# Designing a minibinder for a Knr4/Smi1-like protein

The target is a Knr4/Smi1-like domain-containing protein from Flavobacterium.

Target sequence: MLISGFDNRDVEEYIKNIQNQYGFEFPIEYKTFLLKYNGGKTPETRFRINNISSDLKGFYGVAKADQFYNYSFHSNRFIDCLKDGFVPIGNNTFGDFILIGIGENNSGKIFFYYHDRPKLYIELTQNFIQFTEKCKCYKIGKIRSIEERIEDMKALGKESKITPEKLKGWQDEIDSYVNLKQTDLII

Starting binder: MTKEELRKEYREAKKLRYKQRGIPIEKLEEDFDLDEDYIDRFIEAWKKSNLDIDEYLDLFDGFPV

Predicted structure:
């Protein structure tokens, strides 16, 4: 799968602090991932494992990871899942979570958690590497310019839907993808 | 609208998204082959939003910020 990892400075210090504060250890494969990538964005990424089908927006990180992918932003969910022997490691479009097991009987296993089905932990894979191998993602190609997008909308009879908010959203997307570095996730 | 009509509207809107992002359209066909259950869950959420499909995709299938 492809990933756009975050700034990984200070990650080791933050991992030690989290593990000491809450009295657990991250599984070794996941800890290696955090040290190398510190989480990351995974645009256009999806998986189907057994009967669970989902997109993946990205994996969480610590320290200098982007705001909405930072464990500090997800602290309440982290505390709740930790009580049951799980740590949330990412989410989908619907607000459902991908979890990693940190207890004696579930260590390193990957789970799915529907946001509206509390305490239902559905096993996906035996470890983090297997999970990443089952994710399919598309490489972002040549991004169409604002002018090209306006032409596309006109060709579809949708010119009236081109609002100032739409133009801003298009510009934000273009700026984000132009700077996006998608690399193979290797652990 | 029927479930089939809703899937058609979703497919046409996603073609535009893939074009904008430089993703080959053949990948959209792989999406439908891979996962109708995910697509139907997305469509159900879209219909509850009362947004048109383009507005909904702007919020929920846009760049992850």
């Amino acid at each position: 799968m492809l990933i756009s990892g975050f700034d990984n400075r200070d990650v080791e210090e933050y991992i030690k602090n989290i593990q000491n504060q809450y009295g657990f250890e991250f599984p070794i494969e996941y800890k290696t991932f955090l040290l190398k990538y510190n989480g990351g964005k995974t645009p256009e990424t999806r998986f189907r494992i057994n009967n669970i089908s989902s997109d993946l927006k990205g994996f969480y990180g610590v320290a200098k990871a982007d705001q909405f992918y930072n464990y500090s932003f997800h602290s309440n969910r982290f505390i709740d899942c930790l009580k049951d022997g799980f740590v949330p490691i990412g989410n989908n479009t619907f607000g459902d979570f991908i979890l990693i097991g940190i207890g004696e009987n579930n260590s390193g296993k990957i789970f799915f958690y529907y946001h509206d089905r509390p305490k239902l932990y559905i096993e996906l894979t035996q470890n983090f590497i297997q999970f990443t191998e089952k994710c399919k993602c598309y490489k972002i190609g040549k991004i169409r310019s604002i002018e090209e997008r306006i032409e596309d909308m006109k060709a579809l009879g949708k010119e009236s839907k081109i609002t100032p908010e739409k133009l801003k959203g298009w510009q934000d997307e273009i700026d984000s993808y132009v700077n996006l570095k998608q690399t193979d996730l290797i652990i | 609208m029927t479930k089939e009509e809703l899937r058609k509207e979703y497919r046409e809107a996603k073609k535009l998204r893939y074009k904008q992002r430089g993703i080959p359209i053949e990948k959209l066909e792989e999406d439908f082959d891979l996962d109708e259950d995910y697509i139907d869950r997305f469509i159900e959420a879209w219909k509850k939003s009362n947004l048109d499909i383009d507005e909904y995709l702007d919020l929920f299938d846009g760049f992850p910020v």

All structures and binding changes here are computed predictions, not experimental observations.

## Trial 1

What happens when the binder changes L to A at position 16, R to Q at 21 and K to M at 27?

Result: The set is predicted to be neutral, so the starting design remains the baseline. A16 no longer reaches target L156, and M27 only grazes target Y138. Q21 gives up arginine's salt bridges to target E44 and E173, but hydrogen-bonds to E44 and keeps its backbone bond to target G141, which may cushion the change.

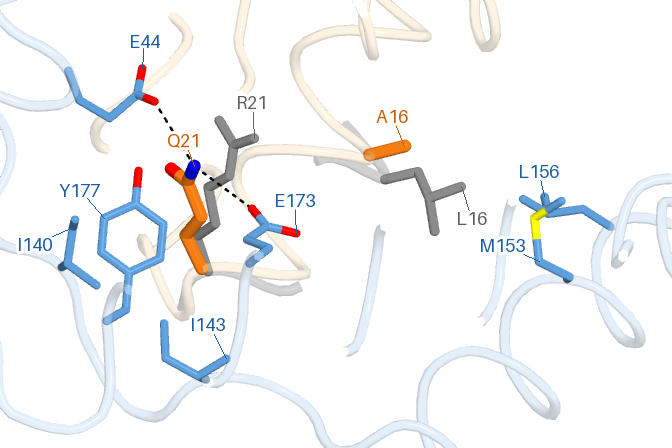
Binder substitutions at positions 16 and 21, with old side chains gray, new ones orange, and target residues including E44, L156 and E173 blue. These views use one predicted model apiece and draw its polar contacts as dashes; the discussion ignores those that don't recur across predictions.

## Trial 2

How about G to Q at position 22, R to P at 41 and F to I at 63?

Result: A predicted loss, and the binder shifts its pose. R41 lies against target F94 and Y114 and pairs with D96, whereas P41 touches only target S53. Q22 loses glycine's backbone bond to target K142, and I63 moves from target S176 and Y177 to F68. Proline, which disrupts helices, is a plausible but unproven cause.

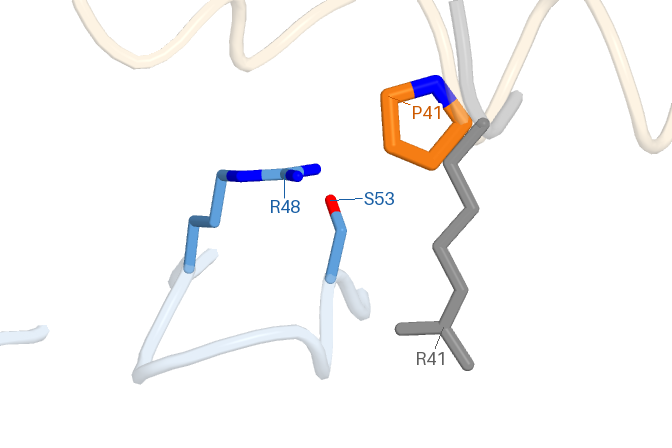
R to P at position 41 near target R48 and S53, with the old binder overlaid on the new pose.

## Trial 3

What do D to I at position 31 and D to S at 35 do?

Result: The pair scores level with the baseline. I31 forfeits a salt bridge to target R46 but stays against target Y138, whose ring suits a hydrophobic neighbor. S35 adds a backbone hydrogen bond with target S53.

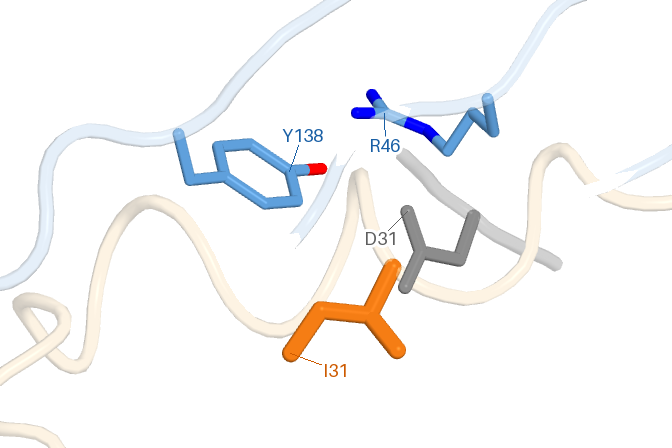
D to I at position 31, with target R46 and Y138.

## Trial 4

What follows from E to W at position 30, Y to N at 38 and V to F at 65?

Result: No predicted change. N38 trades tyrosine's broad contact with target S53, S54, D55 and F94 for a hydrogen bond to the S53 backbone. F65, at the binder's tail, settles against that same F94, perhaps compensating. W30 stays peripheral.

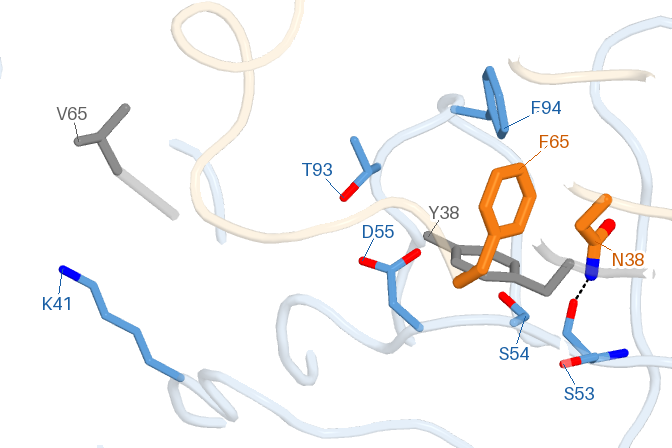
Y to N at position 38 and V to F at 65, with target S53, D55 and F94.

## Trial 5

Do D to K at position 52 and F to Y at 63 make a difference?

Result: They are predicted to be neutral. The charge reversal removes a salt bridge to target K161, and Y63 leaves target S176 and Y177. Neither finds a stable new partner, suggesting these loop contacts are dispensable.

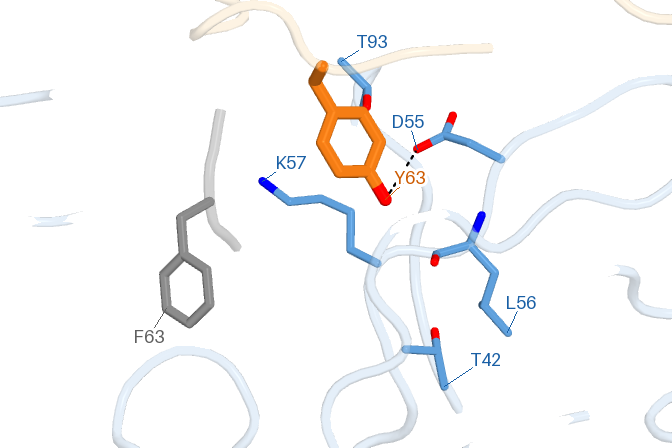
F to Y at position 63 near target D55, K57 and T93, with the old binder overlaid on the new pose.

## Trial 6

What about G to R at position 22 and F to Y at 42?

Result: The variant scores alongside the baseline. R22 forms a salt bridge with target E148 but brings positive charge near target R144, while neighboring binder R21 loses its backbone bond to target G141. Y42 extends from target F94 to T93. These effects may cancel.

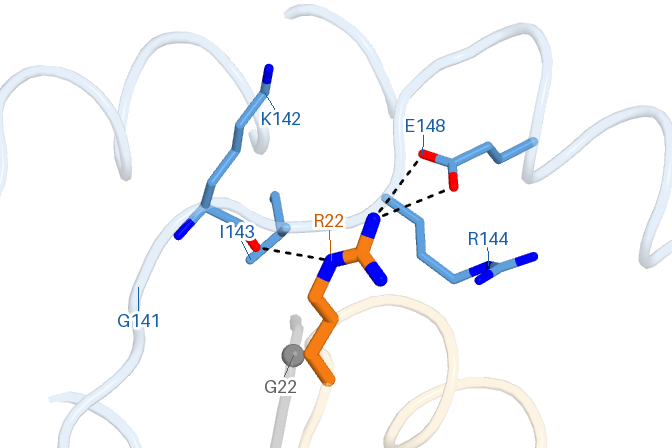
G to R at position 22, with target K142, R144 and E148.

## Trial 7

How does the binder fare with R to K at position 17 and Y to L at 18?

Result: Neither a predicted gain nor a loss. K17 pairs with target E173, but exchanges one positive neighbor, target K166, for another, R149. L18 keeps tyrosine's contact with target Y138 and adds E44, so a ring seems optional here.

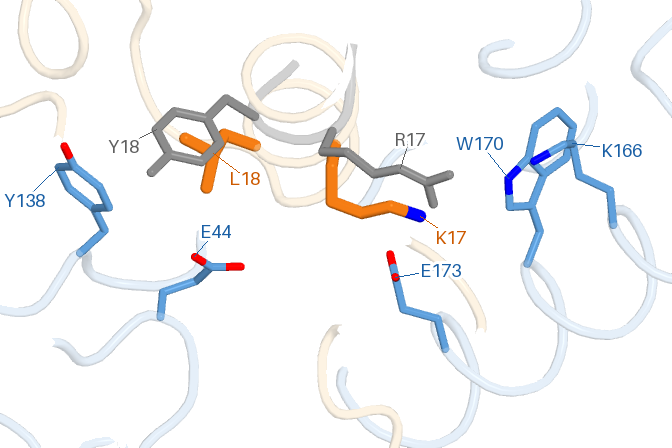
R to K at position 17 and Y to L at 18, with target E44, Y138, K166 and E173.

## Trial 8

What comes of R to Y at position 17, W to Y at 46 and S to T at 49?

Result: The combination is predicted to be neutral. Y17 removes a like charge near target K166 and hydrogen-bonds to target E44, but binder R21 loses its salt bridge to E44. Binder positions 46 and 49 make no lasting target contact before or after.

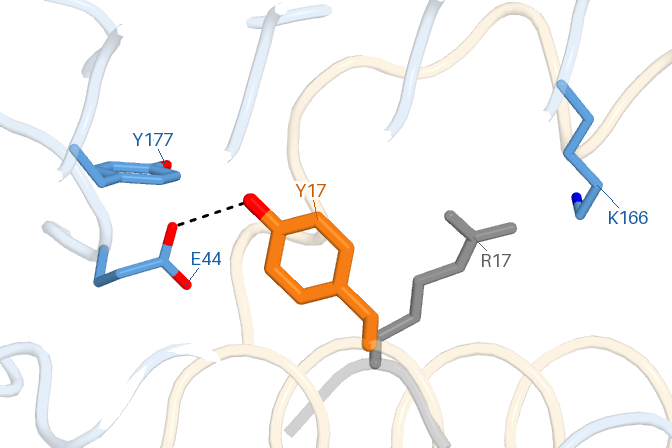
R to Y at position 17, with target E44, K166 and Y177.

## Trial 9

What is the effect of Q to R at position 20, Y to F at 38 and F to M at 63?

Result: This set scores about even with the baseline. R20 keeps the backbone bond to target R144 and reaches W170, possibly offsetting repulsion from target R149. F38 loses the hydrogen bond to target D55 but still meets F94. M63 leaves target S176 and Y177.

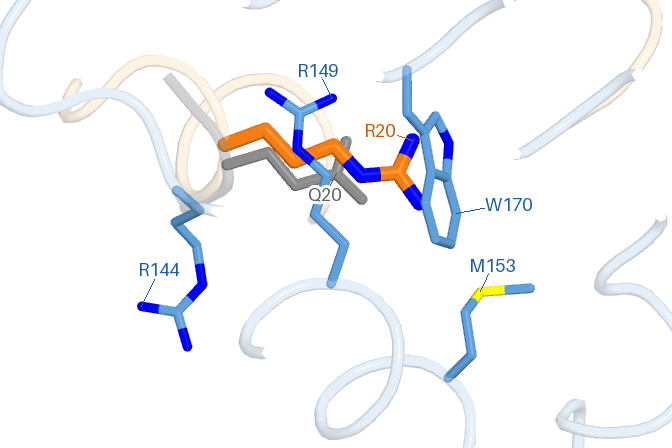
Q to R at position 20, with target R144, R149 and W170.

## Trial 10

What happens with K to E at position 27 and A to Y at 45?

Result: A predicted gain, and this design becomes the baseline. Where the small A45 hardly reaches target F94, Y45 rests against it and hydrogen-bonds to target H115. E27 loosens contact with target Y138, though its negative charge may suit this lysine-rich region. Tyrosine's ring and hydroxyl offer the clearer explanation, but neither substitution is tested alone.

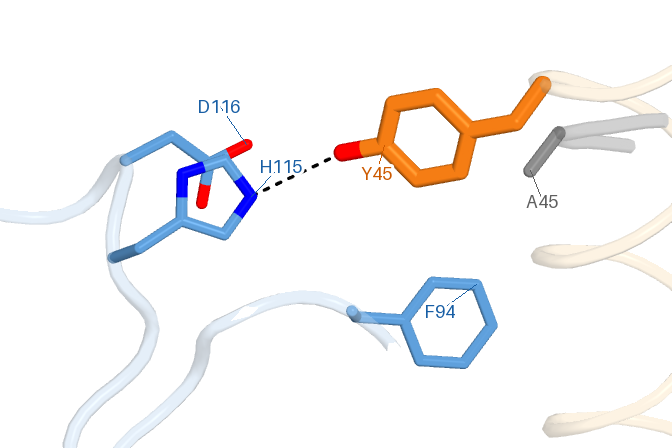
A to Y at position 45, with target F94, H115 and D116.

## Trial 11

On this baseline, what do D to E at position 54 and F to L at 63 do?

Result: No predicted change. The longer E54 keeps the salt bridge to target K158, adds one to K166 and touches M153. F63, which in this baseline lies against target G169 and E173, loses those contacts as leucine. Extra surface salt bridges may bring little, since water competes for the charges.

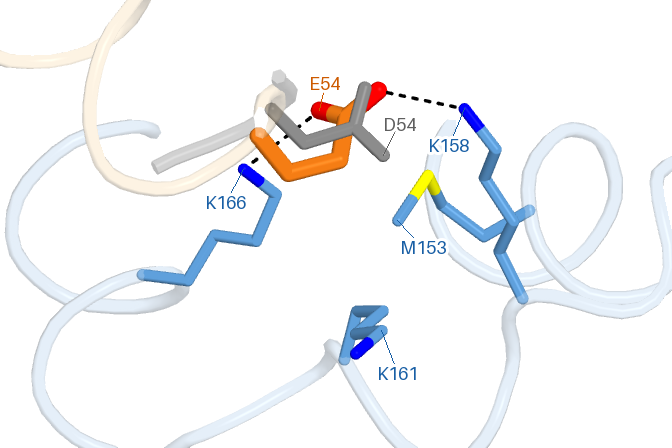
D to E at position 54, with target M153, K158 and K166.

## Trial 12

How about Q to W at position 20, F to E at 42 and F to E at 60?

Result: Together they are predicted to be neutral. W20 spreads across target R144, R149, M153 and W170 and hydrogen-bonds to D152. E42 touches target F94, while E60 leaves F94 but stays by T93. Replacing aromatic rings with charges beside this hydrophobic patch may offset any benefit from tryptophan.

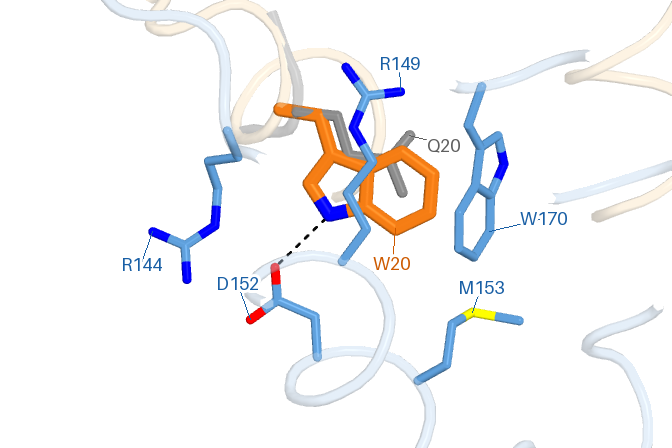
Q to W at position 20, with target R149, D152, M153 and W170.

## Trial 13

What follows from Q to D at position 20, D to I at 31 and F to L at 63?

Result: The variant scores above the baseline and replaces it. D20 keeps the backbone bond to target R144 and forms a salt bridge with R149, despite the like charge of nearby target D152. D31 has no stable contact in the outgoing baseline, whereas I31 nestles against target R46 and Y138. L63 disengages.

I31 and L63 each appear in earlier neutral trials, which points toward D20, although the different combinations prevent firm credit.

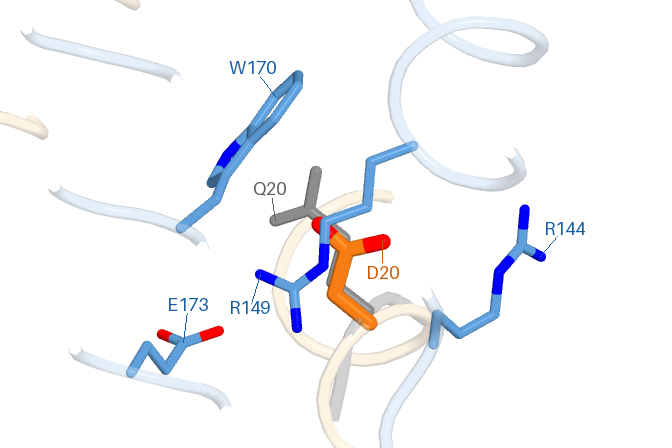
Q to D at position 20, with target R144, R149, W170 and E173.

## Trial 14

What is the effect of R to L at position 17 and R to K at 41?

Result: A large predicted loss. K41 keeps arginine's contacts with target F94, Y114 and D96 but lacks its hydrogen bond to H115. L17 has no stable target contact, and binder Y18 loses its hydrogen bond to target R46.

Arginine's flat, hydrogen-bonding tip may fit this aromatic site better than lysine's amine. Still, L17 could contribute, and the contacts do not explain so large a drop.

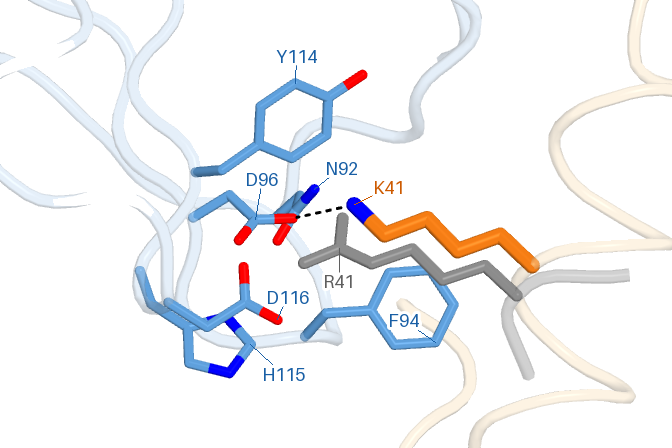
R to K at position 41, with target F94, D96, Y114 and H115.

## Trial 15

What comes of Y to F at position 38, L to M at 51 and D to E at 54?

Result: The set is predicted to be deleterious. F38 loses contact with target S53, E54 pairs with target K161 as well as K158, and position 51 stays off the interface. Elsewhere, binder R41 loses its hydrogen bond to target H115. F38 and E54 each appear in earlier neutral trials, so the cause is uncertain.

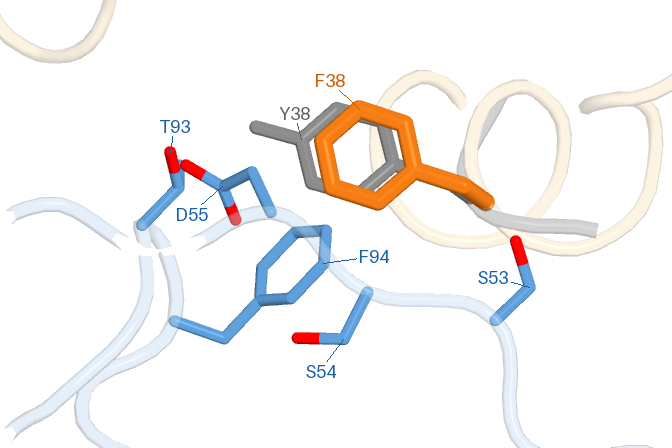
Y to F at position 38, with target S53, D55 and F94.

## The final design

The best design comes from trial 13 and scores far above the start, with a confidently predicted interface. It carries Q to D at position 20, K to E at 27, D to I at 31, A to Y at 45 and F to L at 63.

Final binder: MTKEELRKEYREAKKLRYKDRGIPIEELEEIFDLDEDYIDRFIEYWKKSNLDIDEYLDLFDGLPV

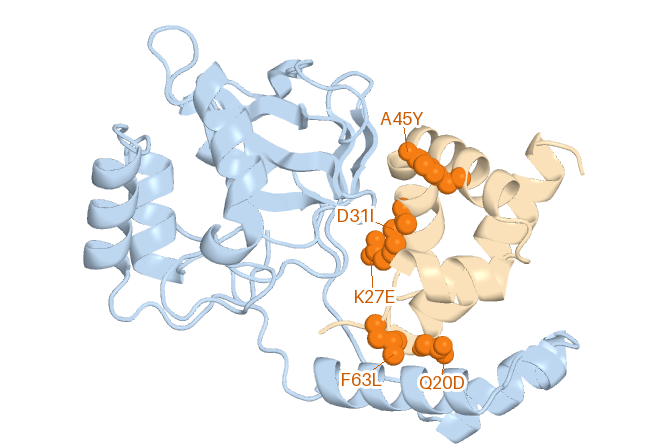
The final complex, with the target pale blue, the binder pale orange and side chains that differ from the start as orange spheres.

## What this target wants

The predictions favor surrounding target F94 with aromatic residues, here binder Y38, Y45 and F60, alongside arginine at position 41 to pair with target D96 and hydrogen-bond to H115. Tyrosine at 45 also offers a hydrogen bond, to target D116 in the final model.

At the end of the first helix, binder positions 20 to 22 hold target R144, G141 and K142 through backbone hydrogen bonds. The favored design adds aspartate at 20 facing target R149, and keeps R21 paired with target E44 and E173. It places hydrophobic I31 and acidic E27 by target Y138. These preferences all come from combined substitutions.

Binder positions 52 and 63 appear tolerant, and extra salt bridges from position 54 bring no predicted gain. The predictions most clearly discourage replacing R41: both trials that do so score below the baseline, even with lysine preserving the charge.